Client: The target is an NAD(P)-binding domain-containing protein from Pentapetalae.

Target sequence: MILGCINIHYHHLFSCQDTPTVPIGRSPRTDTLLKAEKVVLEFDGCVVRGAHFYWLHKGTVDARPDHILNLIHYEDAASLSVTILKKKLRGRIFLGCDNHPLSRQEVMDLVDKSGKFDKKFQGFTGTSDPLGKKLNNSNTRKELGWEPKYPSFAHFLGVSE

Starting nanobody: QVQLQESGGGLVQAGGSLRLSCAAAGRTSSINSMGWFRQAPGKEREFVGTMYFELDLTYYADSVKGRFIISRDNAKNTVYLQMNSLKPEDTAVYYCAANLRIDRRLEDADYWGQGTQVTVSS

Structure prediction before any mutation:
């Protein structure tokens, strides 16, 4: 049985090469995702740890503006998964991101600059939530010979940074 | 800046058991996975198994599944390979490897031990 690839998106926790294992205090949502990854790997499948899909904020957002988001276009997340399946890789974990992380504020600055979206964004009010961490998927790209169609959110929006 | 040292190799009769250890030293908090490879004379290096620390998950090659068990002692930064029901074809030099990045193949691991010989006599 050939088990497919699961693209799992983390909103609140990312593992990077320089981050030590965090054994206690993980959220129930994070623990559920780790259980899903474990099952996929136990059945010789592959996991793509996917970044947040491109999006925008609306209204008043209770989050800090300097929180770092890792991002990917949904087409690129899909093409990465197809690449893994075509190579018939087993029991592996890959990272799905555009390698161009942005703060929440930078996301909204780019959206505003693009002029392409009707948004009702009023600002950020958070001060104590975690800052987030930047992912790097250079190893994933090199091994798979994969590149994103959209190298950044700015590129997707058609604006310069 | 991680050093790996294997121990526990030796001579064992077919059907017997042996436990290998791999002690990690240096910047061990950065390790995301540790695992084992083996190389028999005249053969290519073969994946044996790995442990993904964050997932508390062990993953094994088909040739050893059900016979070999990887475990970890976090307090000592040590990973073990319990080898049961040993066969002459398990004879090899066993290498410990460690990855700092979860998306890196164990074959391309950041750090390797020097190896420990396991010999299984018929």
């Amino acid at each position: 049985m050939i088990l497919g690839c699961i693209n799992i998106h983390y909103h609140h926790l990312f593992s990077c090469q320089d981050t030590p294992t965090v054994p206690i205090g993980r959220s129930p949502r994070t623990d559920t995702l780790l259980k899903a990854e474990k099952v996929v790997l136990e059945f010789d499948g592959c996991v793509v740890r996917g970044a947040h899909f491109y999006w925008l904020h609306k209204g008043t957002v209770d989050a800090r503006p300097d929180h770092i988001l890792n991002l990917i276009h949904y087409e690129d997340a899909a093409s990465l998964s197809v690449t893994i399946l075509k190579k018939k890789l087993r029991g592996r974990i890959f990272l799905g991101c555009d390698n161009h992380p942005l703060s929440r504020q930078e996301v909204m600055d780019l959206v505003d600059k693009s002029g392409k979206f009707d948004k009702k964004f009023q600002g950020f009010t958070g001060t104590s939530d975690p800052l987030g961490k930047k992912l790097n998927n250079s190893n994933t790209r090199k091994e798979l010979g994969w590149e994103p169609k959209y190298p950044s959110f700015a590129h997707f929006l058609g604006v310069s940074e | 800046q991680v050093q790996l040292q294997e121990s526990g190799g030796g001579l064992v009769q077919a059907g017997g058991s042996l436990r290998l250890s791999c002690a990690a030293a240096g910047r061990t908090s950065s390790i995301n996975s540790m695992g084992w490879f083996r190389q028999a004379p005249g053969k290519e290096r073969e994946f044996v198994g790995t442990m993904y620390f964050e997932l508390d998950l062990t993953y094994y090659a088909d040739s050893v599944k059900g016979r070999f068990i990887i475990s970890r002692d976090n307090a000592k930064n040590t990973v073990y390979l319990q080898m049961n029901s040993l066969k002459p074809e398990d004879t090899a030099v066993y290498y410990c490897a460690a990855n700092l990045r979860i998306d890196r193949r164990l074959e391309d691991a950041d750090y390797w031990g020097q190896g420990t010989q396991v010999t299984v006599s018929s």

Consultant: Every structure and binding outcome discussed here comes from computation, and none from experiment.

Client: Numbering each chain sequentially, what does L55→A do in the nanobody's CDR2?

Consultant: Predicted binding is about the same, so the starting design remains the baseline. Leucine rests against the target's helix residues L34 and E37. Alanine keeps L34, while binder L57 picks up E37 and releases E42, so the longer side chain seems dispensable.

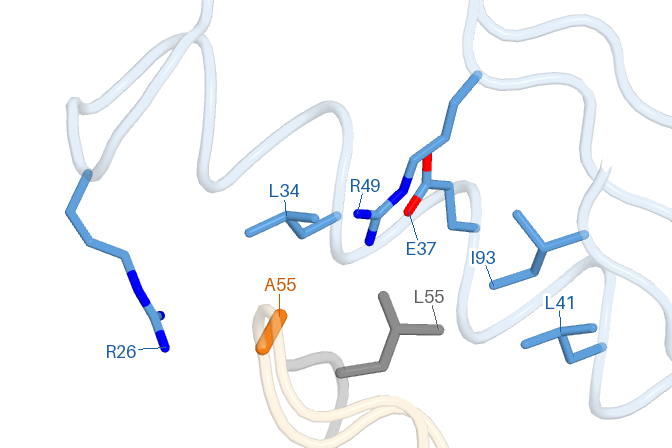
L55→A near target L34 and E37, with the old side chain gray, the new one orange and target residues blue. Throughout, dashed lines are the polar contacts of just the one model drawn; only those that persist from model to model count as bonds in the text.

Client: What about R105→K in CDR3?

Consultant: Predicted affinity rises, and this candidate becomes the baseline. Arginine lies against target R92 and E143, bringing two positive charges together at R92. Lysine only grazes both residues, which probably eases the repulsion.

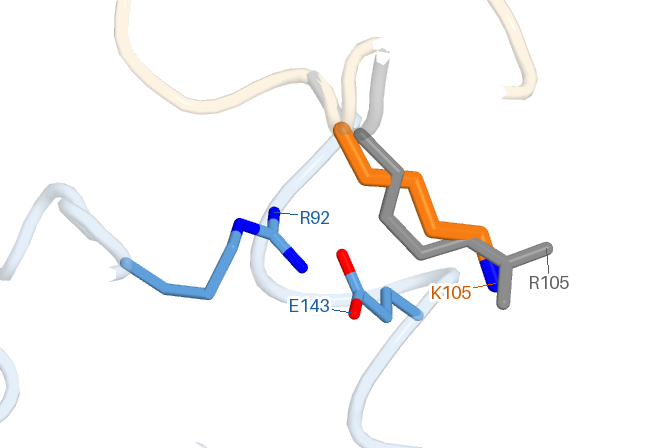
R105→K beside target R92 and E143.

Client: With K105 in place, how does Y59→I/R104→E fare, spanning CDR2 and CDR3?

Consultant: It scores far below the baseline. Binder Y59 normally hydrogen-bonds to target D44 and leans on D44 and G91, while R104 hydrogen-bonds to target N139. The candidate has no reliable pose, and I can't separate the two swaps.

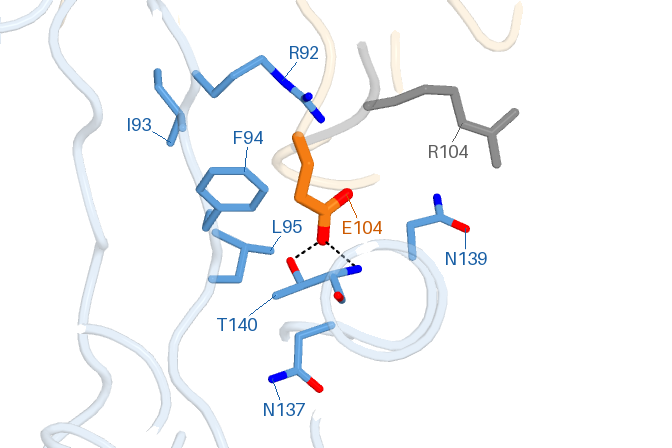
R104→E near target N137, N139 and T140.

Client: And Y52→W in CDR2?

Consultant: Predicted affinity holds about level, and the swap isn't kept. Tyrosine hydrogen-bonds to the backbone of target G91 and sits against I93. Tryptophan loses that bond but covers both L41 and I93, so added nonpolar contact may offset the losses, which include binder E54's salt bridge to target R49.

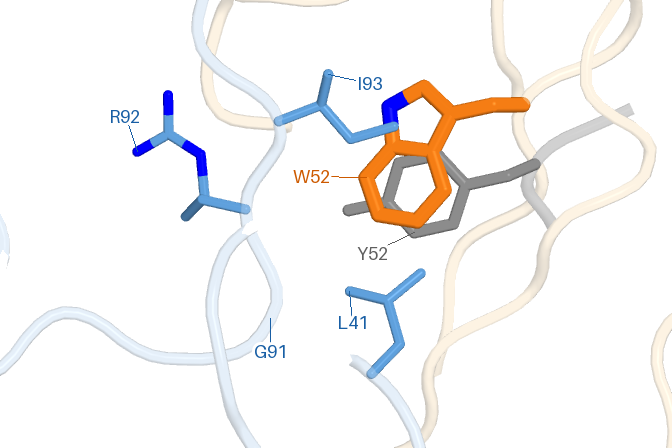
Y52→W among target L41, G91 and I93.

Client: What happens with E54→P/D103→Q, in CDR2 and CDR3?

Consultant: Predicted binding is much weaker, with no dependable pose. In the baseline, E54 pairs with target R49 and touches L34. Binder D103 hydrogen-bonds to target T140 and, through its own backbone, to R92, while resting on F94 and L95. Both swaps remove a charge, and proline also constrains the backbone, so either could be responsible.

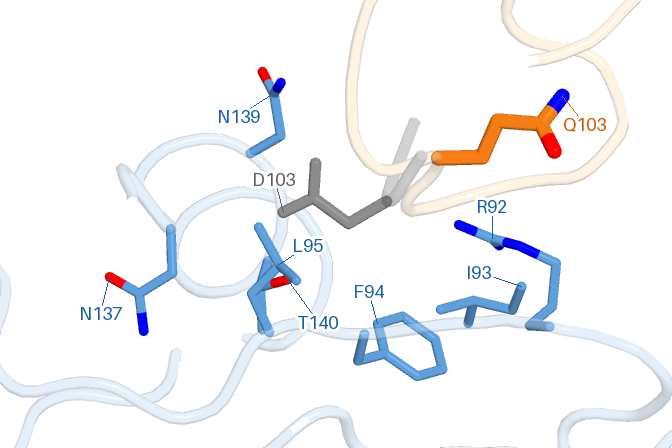
D103→Q overlaid on the baseline pose, near target R92, F94, L95 and T140.

Client: How about E54→Q/R104→P?

Consultant: Predicted affinity falls sharply. Glutamine can't form the salt bridge to target R49, and proline lacks the donor groups of R104, which hydrogen-bonds to target N139. Proline might also distort CDR3, but without a trustworthy pose the cause stays open.

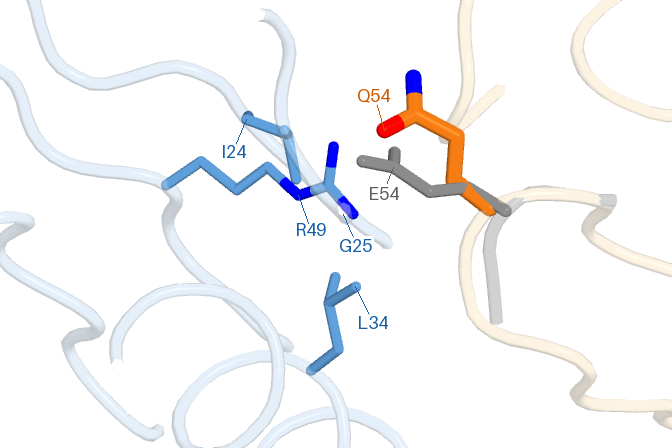
E54→Q overlaid on the baseline pose, near target L34 and R49.

Client: What does D103→G do alone?

Consultant: It scores far below the baseline, and the nanobody can't be placed with confidence. This isolates D103 as important. Glycine removes the side chain that sits by target F94, L95 and T140, and its flexibility may also loosen the backbone bond to R92.

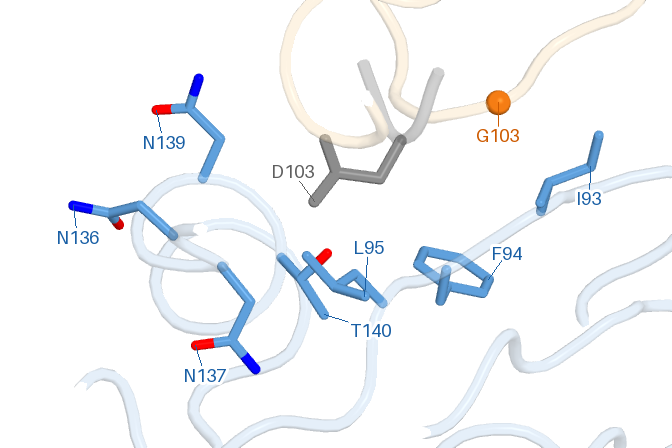
D103→G near target F94, L95 and T140.

Client: And the adjacent CDR3 swaps I102→T/D103→L?

Consultant: Predicted binding is far weaker, and the nanobody adopts a different pose. I102 originally lies on the target's strand residues I93 and L95. Now T102 hydrogen-bonds to target D44 and the E42 backbone, while L103 touches L41 and E42 and shares a backbone hydrogen bond with L41. These new contacts apparently don't replace the hold on the strand.

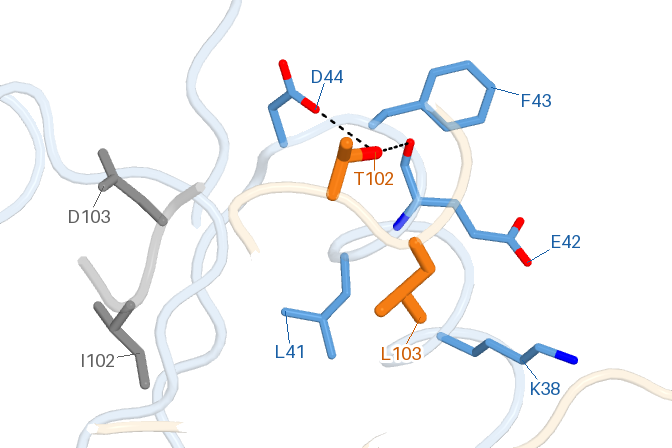
I102→T/D103→L near target L41, E42 and D44, with the old binder overlaid on the new pose.

Client: What comes of E54→I/R101→E, which includes another CDR3 position?

Consultant: It scores about level with the baseline, which stays. I54 touches target R49 without the salt bridge, and hydrogen bonds from binder D56 to K38 and Y59 to D44 disappear. However, E101 hydrogen-bonds to target N139, which arginine only brushes, so gains and losses may cancel.

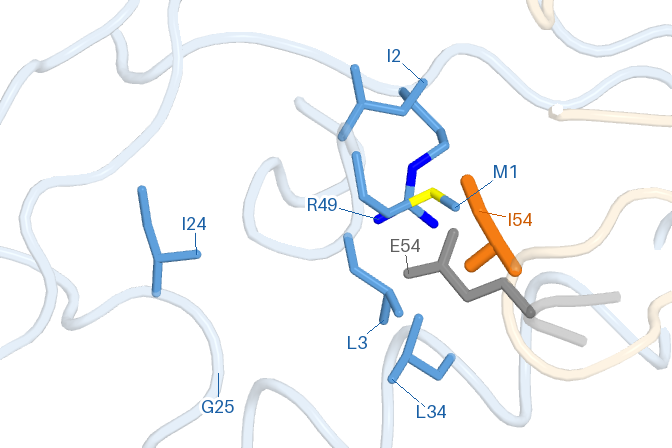
E54→I near target L34 and R49.

Client: How does L57→F/D103→V do, in CDR2 and CDR3?

Consultant: Predicted affinity falls steeply, and no credible pose emerges. L57 fits against the target helix at K38, L41 and E42, where phenylalanine may be too bulky. Valine can't make aspartate's side-chain hydrogen bonds, and given the glycine result, losing D103 could be enough by itself.

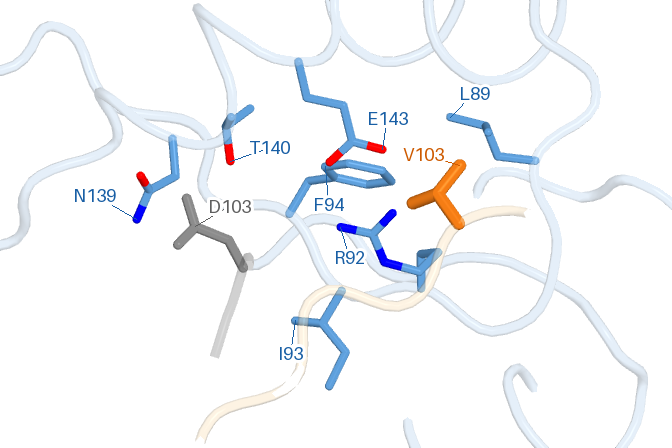
D103→V overlaid on the baseline pose, near target R92, F94 and T140.

Client: What about R101→T?

Consultant: Predicted binding is essentially unchanged, so the baseline stands. Arginine skims target N136 and N139, whereas threonine hydrogen-bonds to N139, and binder R104 also settles against that residue. An extra hydrogen bond need not help, perhaps because it only replaces one with water.

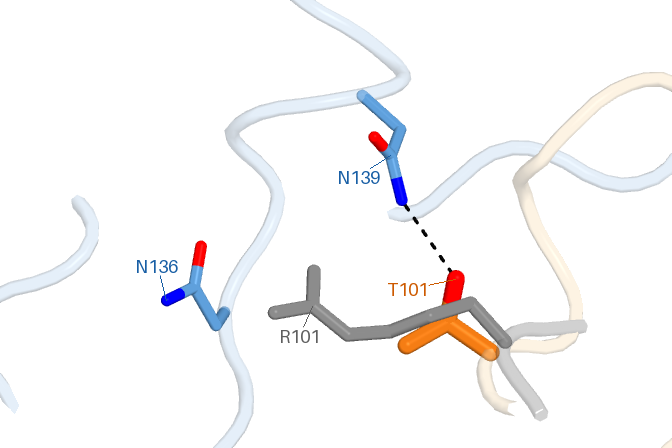
R101→T beside target N136 and N139.

Client: And Y52→S?

Consultant: This candidate scores far below the baseline and lacks a convincing pose. Serine keeps a hydroxyl but is probably too short to reach target G91 or cover I93. Since tryptophan is tolerated, a large ring seems to matter more than the hydrogen bond.

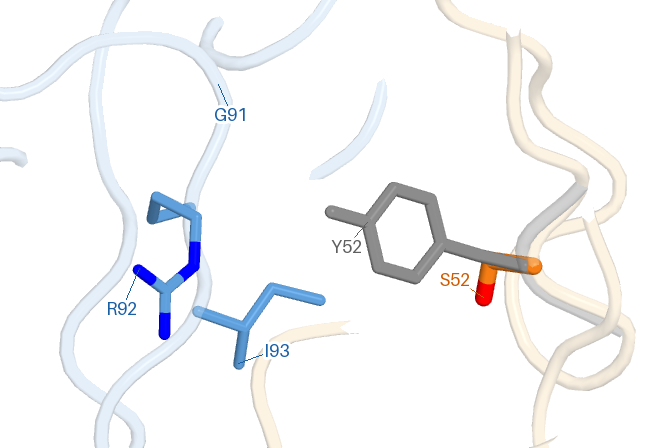
Y52→S overlaid on the baseline pose, near target G91, R92 and I93.

Client: What does I102→V do?

Consultant: Predicted binding is weaker. Valine still meets target I93 and L95, but binder Y52 and Y59 lose their respective hydrogen bond and packing with G91. Having one carbon fewer may loosen the fit enough to affect CDR2.

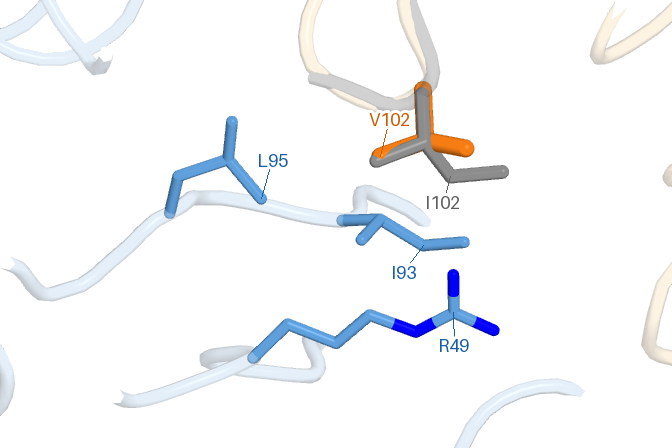
I102→V near target R49, I93 and L95.

Client: How does Y59→D fare?

Consultant: Predicted affinity falls a long way, leaving the pose uncertain. The swap removes the ring that lies on target D44 and G91, along with its hydroxyl. It would also put a negative charge near D44, which likely adds repulsion.

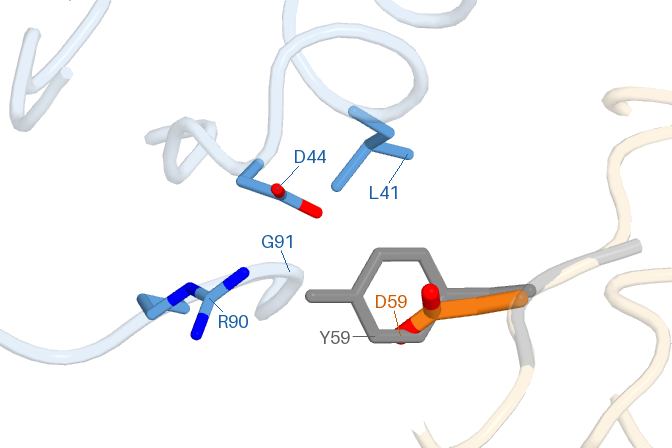
Y59→D overlaid on the baseline pose, near target D44, R90 and G91.

Client: What about E54→I on its own?

Consultant: It scores below the baseline. Isoleucine touches target R49 but gives up the salt bridge and the L34 contact. The pose shifts, losing hydrogen bonds to target K38 and D44, though binder framework residue D62 gains a salt bridge to R90. This suggests R101→E compensates in the earlier pair.

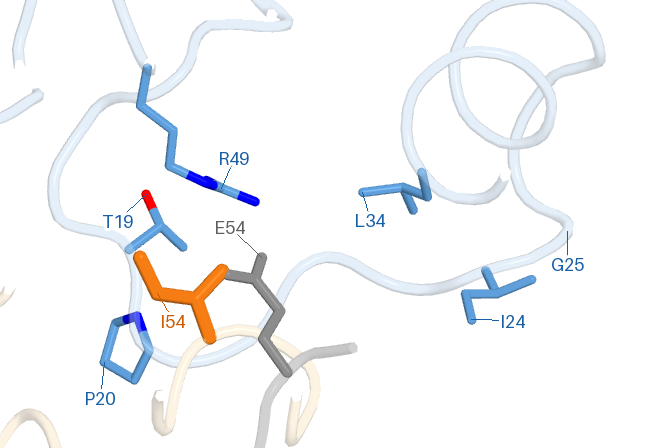
E54→I alone, near target I24, L34 and R49.

Client: And L55→A/R101→Y?

Consultant: Predicted binding is much stronger, and both swaps join the baseline. A55 keeps the contact with target L34, while Y101, much like arginine, only grazes N139. Elsewhere, binder Y52 gains target L41 and Y59 gains R90, while the binder's E54 leaves L34, D56 loses its bond to K38, and L57 leaves E42.

These contacts don't readily explain so large a gain. L55→A alone is neutral in the starting design and R101→Y never appears alone, so neither gets the credit.

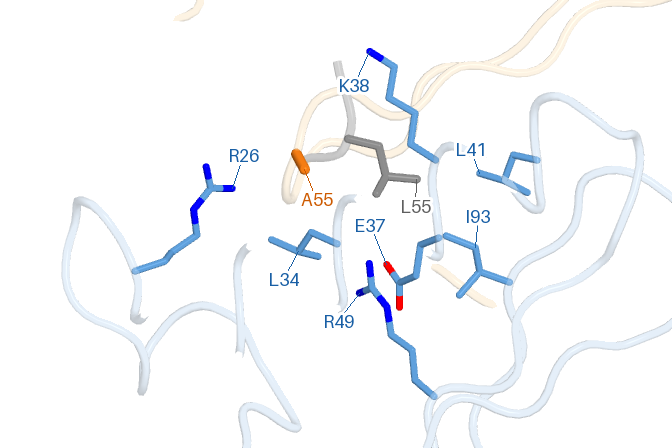
L55→A near target L34, E37 and L41.

Client: From that baseline, what does I102→D do?

Consultant: Predicted affinity falls heavily, with no well-defined pose. Isoleucine covers the nonpolar side chains of target I93 and L95, and burying a charge there is probably costly.

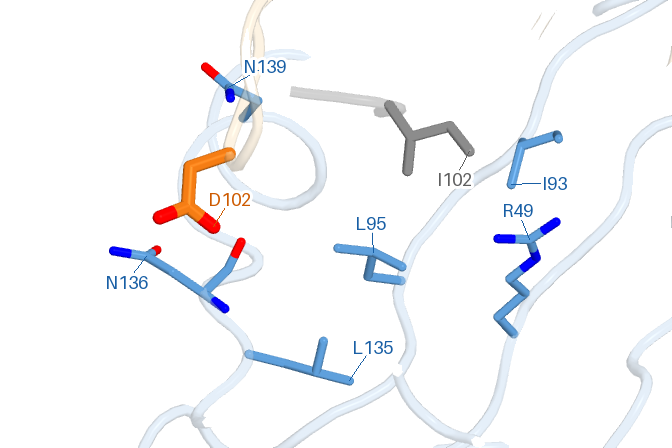
I102→D overlaid on the baseline pose, near target I93 and L95.

Client: What about A55→V?

Consultant: That scores below the baseline, so alanine stays. Alanine sits against target L34, whereas valine only brushes L34, E37, K38, L41 and R49. Binder Y52 also loses L41, although some earlier helix contacts return. Leucine matches alanine in the starting design, so valine's branching near the backbone may matter more than its size.

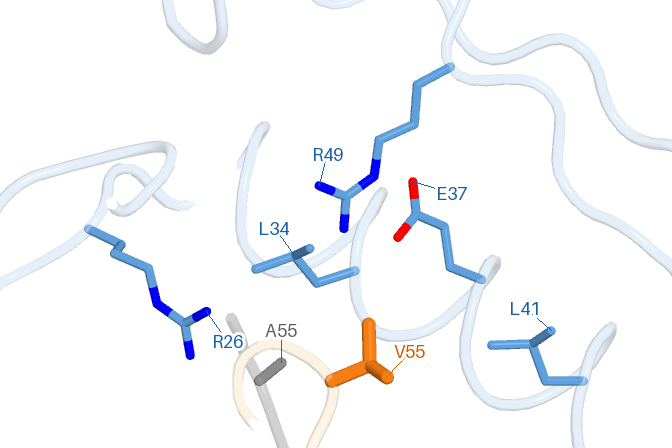
A55→V near target L34, E37, L41 and R49.

Client: Which design comes out best overall?

Consultant: The one carrying L55→A/R101→Y/R105→K, which scores far above the start and has a confidently predicted interface.

Its sequence: QVQLQESGGGLVQAGGSLRLSCAAAGRTSSINSMGWFRQAPGKEREFVGTMYFEADLTYYADSVKGRFIISRDNAKNTVYLQMNSLKPEDTAVYYCAANLYIDRKLEDADYWGQGTQVTVSS

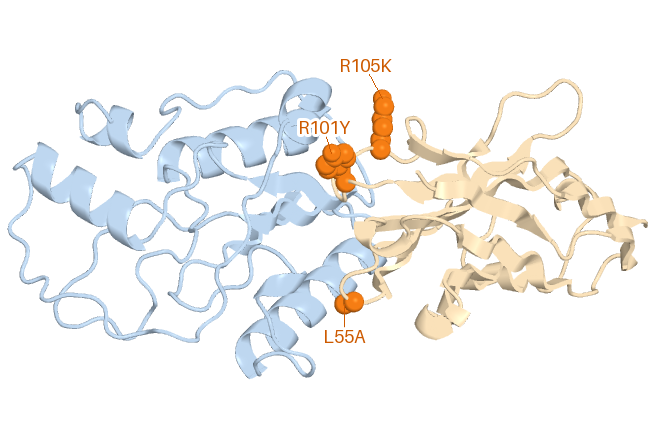
The whole final complex, with the target pale blue, the binder pale orange and the side chains from L55→A/R101→Y/R105→K as orange spheres.

Client: So what does this target want from a binder?

Consultant: In CDR3, the predictions favor isoleucine at 102 against target I93 and L95, and aspartate at 103, hydrogen-bonding to N139 and T140 and through its backbone to R92. Lysine is preferred to arginine at 105, near target R92.

In CDR2, they favor a large aromatic at 52 over target L41 and I93, glutamate at 54 for R49, and tyrosine at 59 against D44, R90 and G91. Alanine at 55 with tyrosine at 101 is the best-scoring pairing. Binder L57 lies along the target helix and R104 against N139, though no single swap establishes what either needs.

The predictions argue against replacing D103, shortening I102 or making it acidic, and putting serine at 52, valine at 55, aspartate at 59 or an uncompensated isoleucine at 54.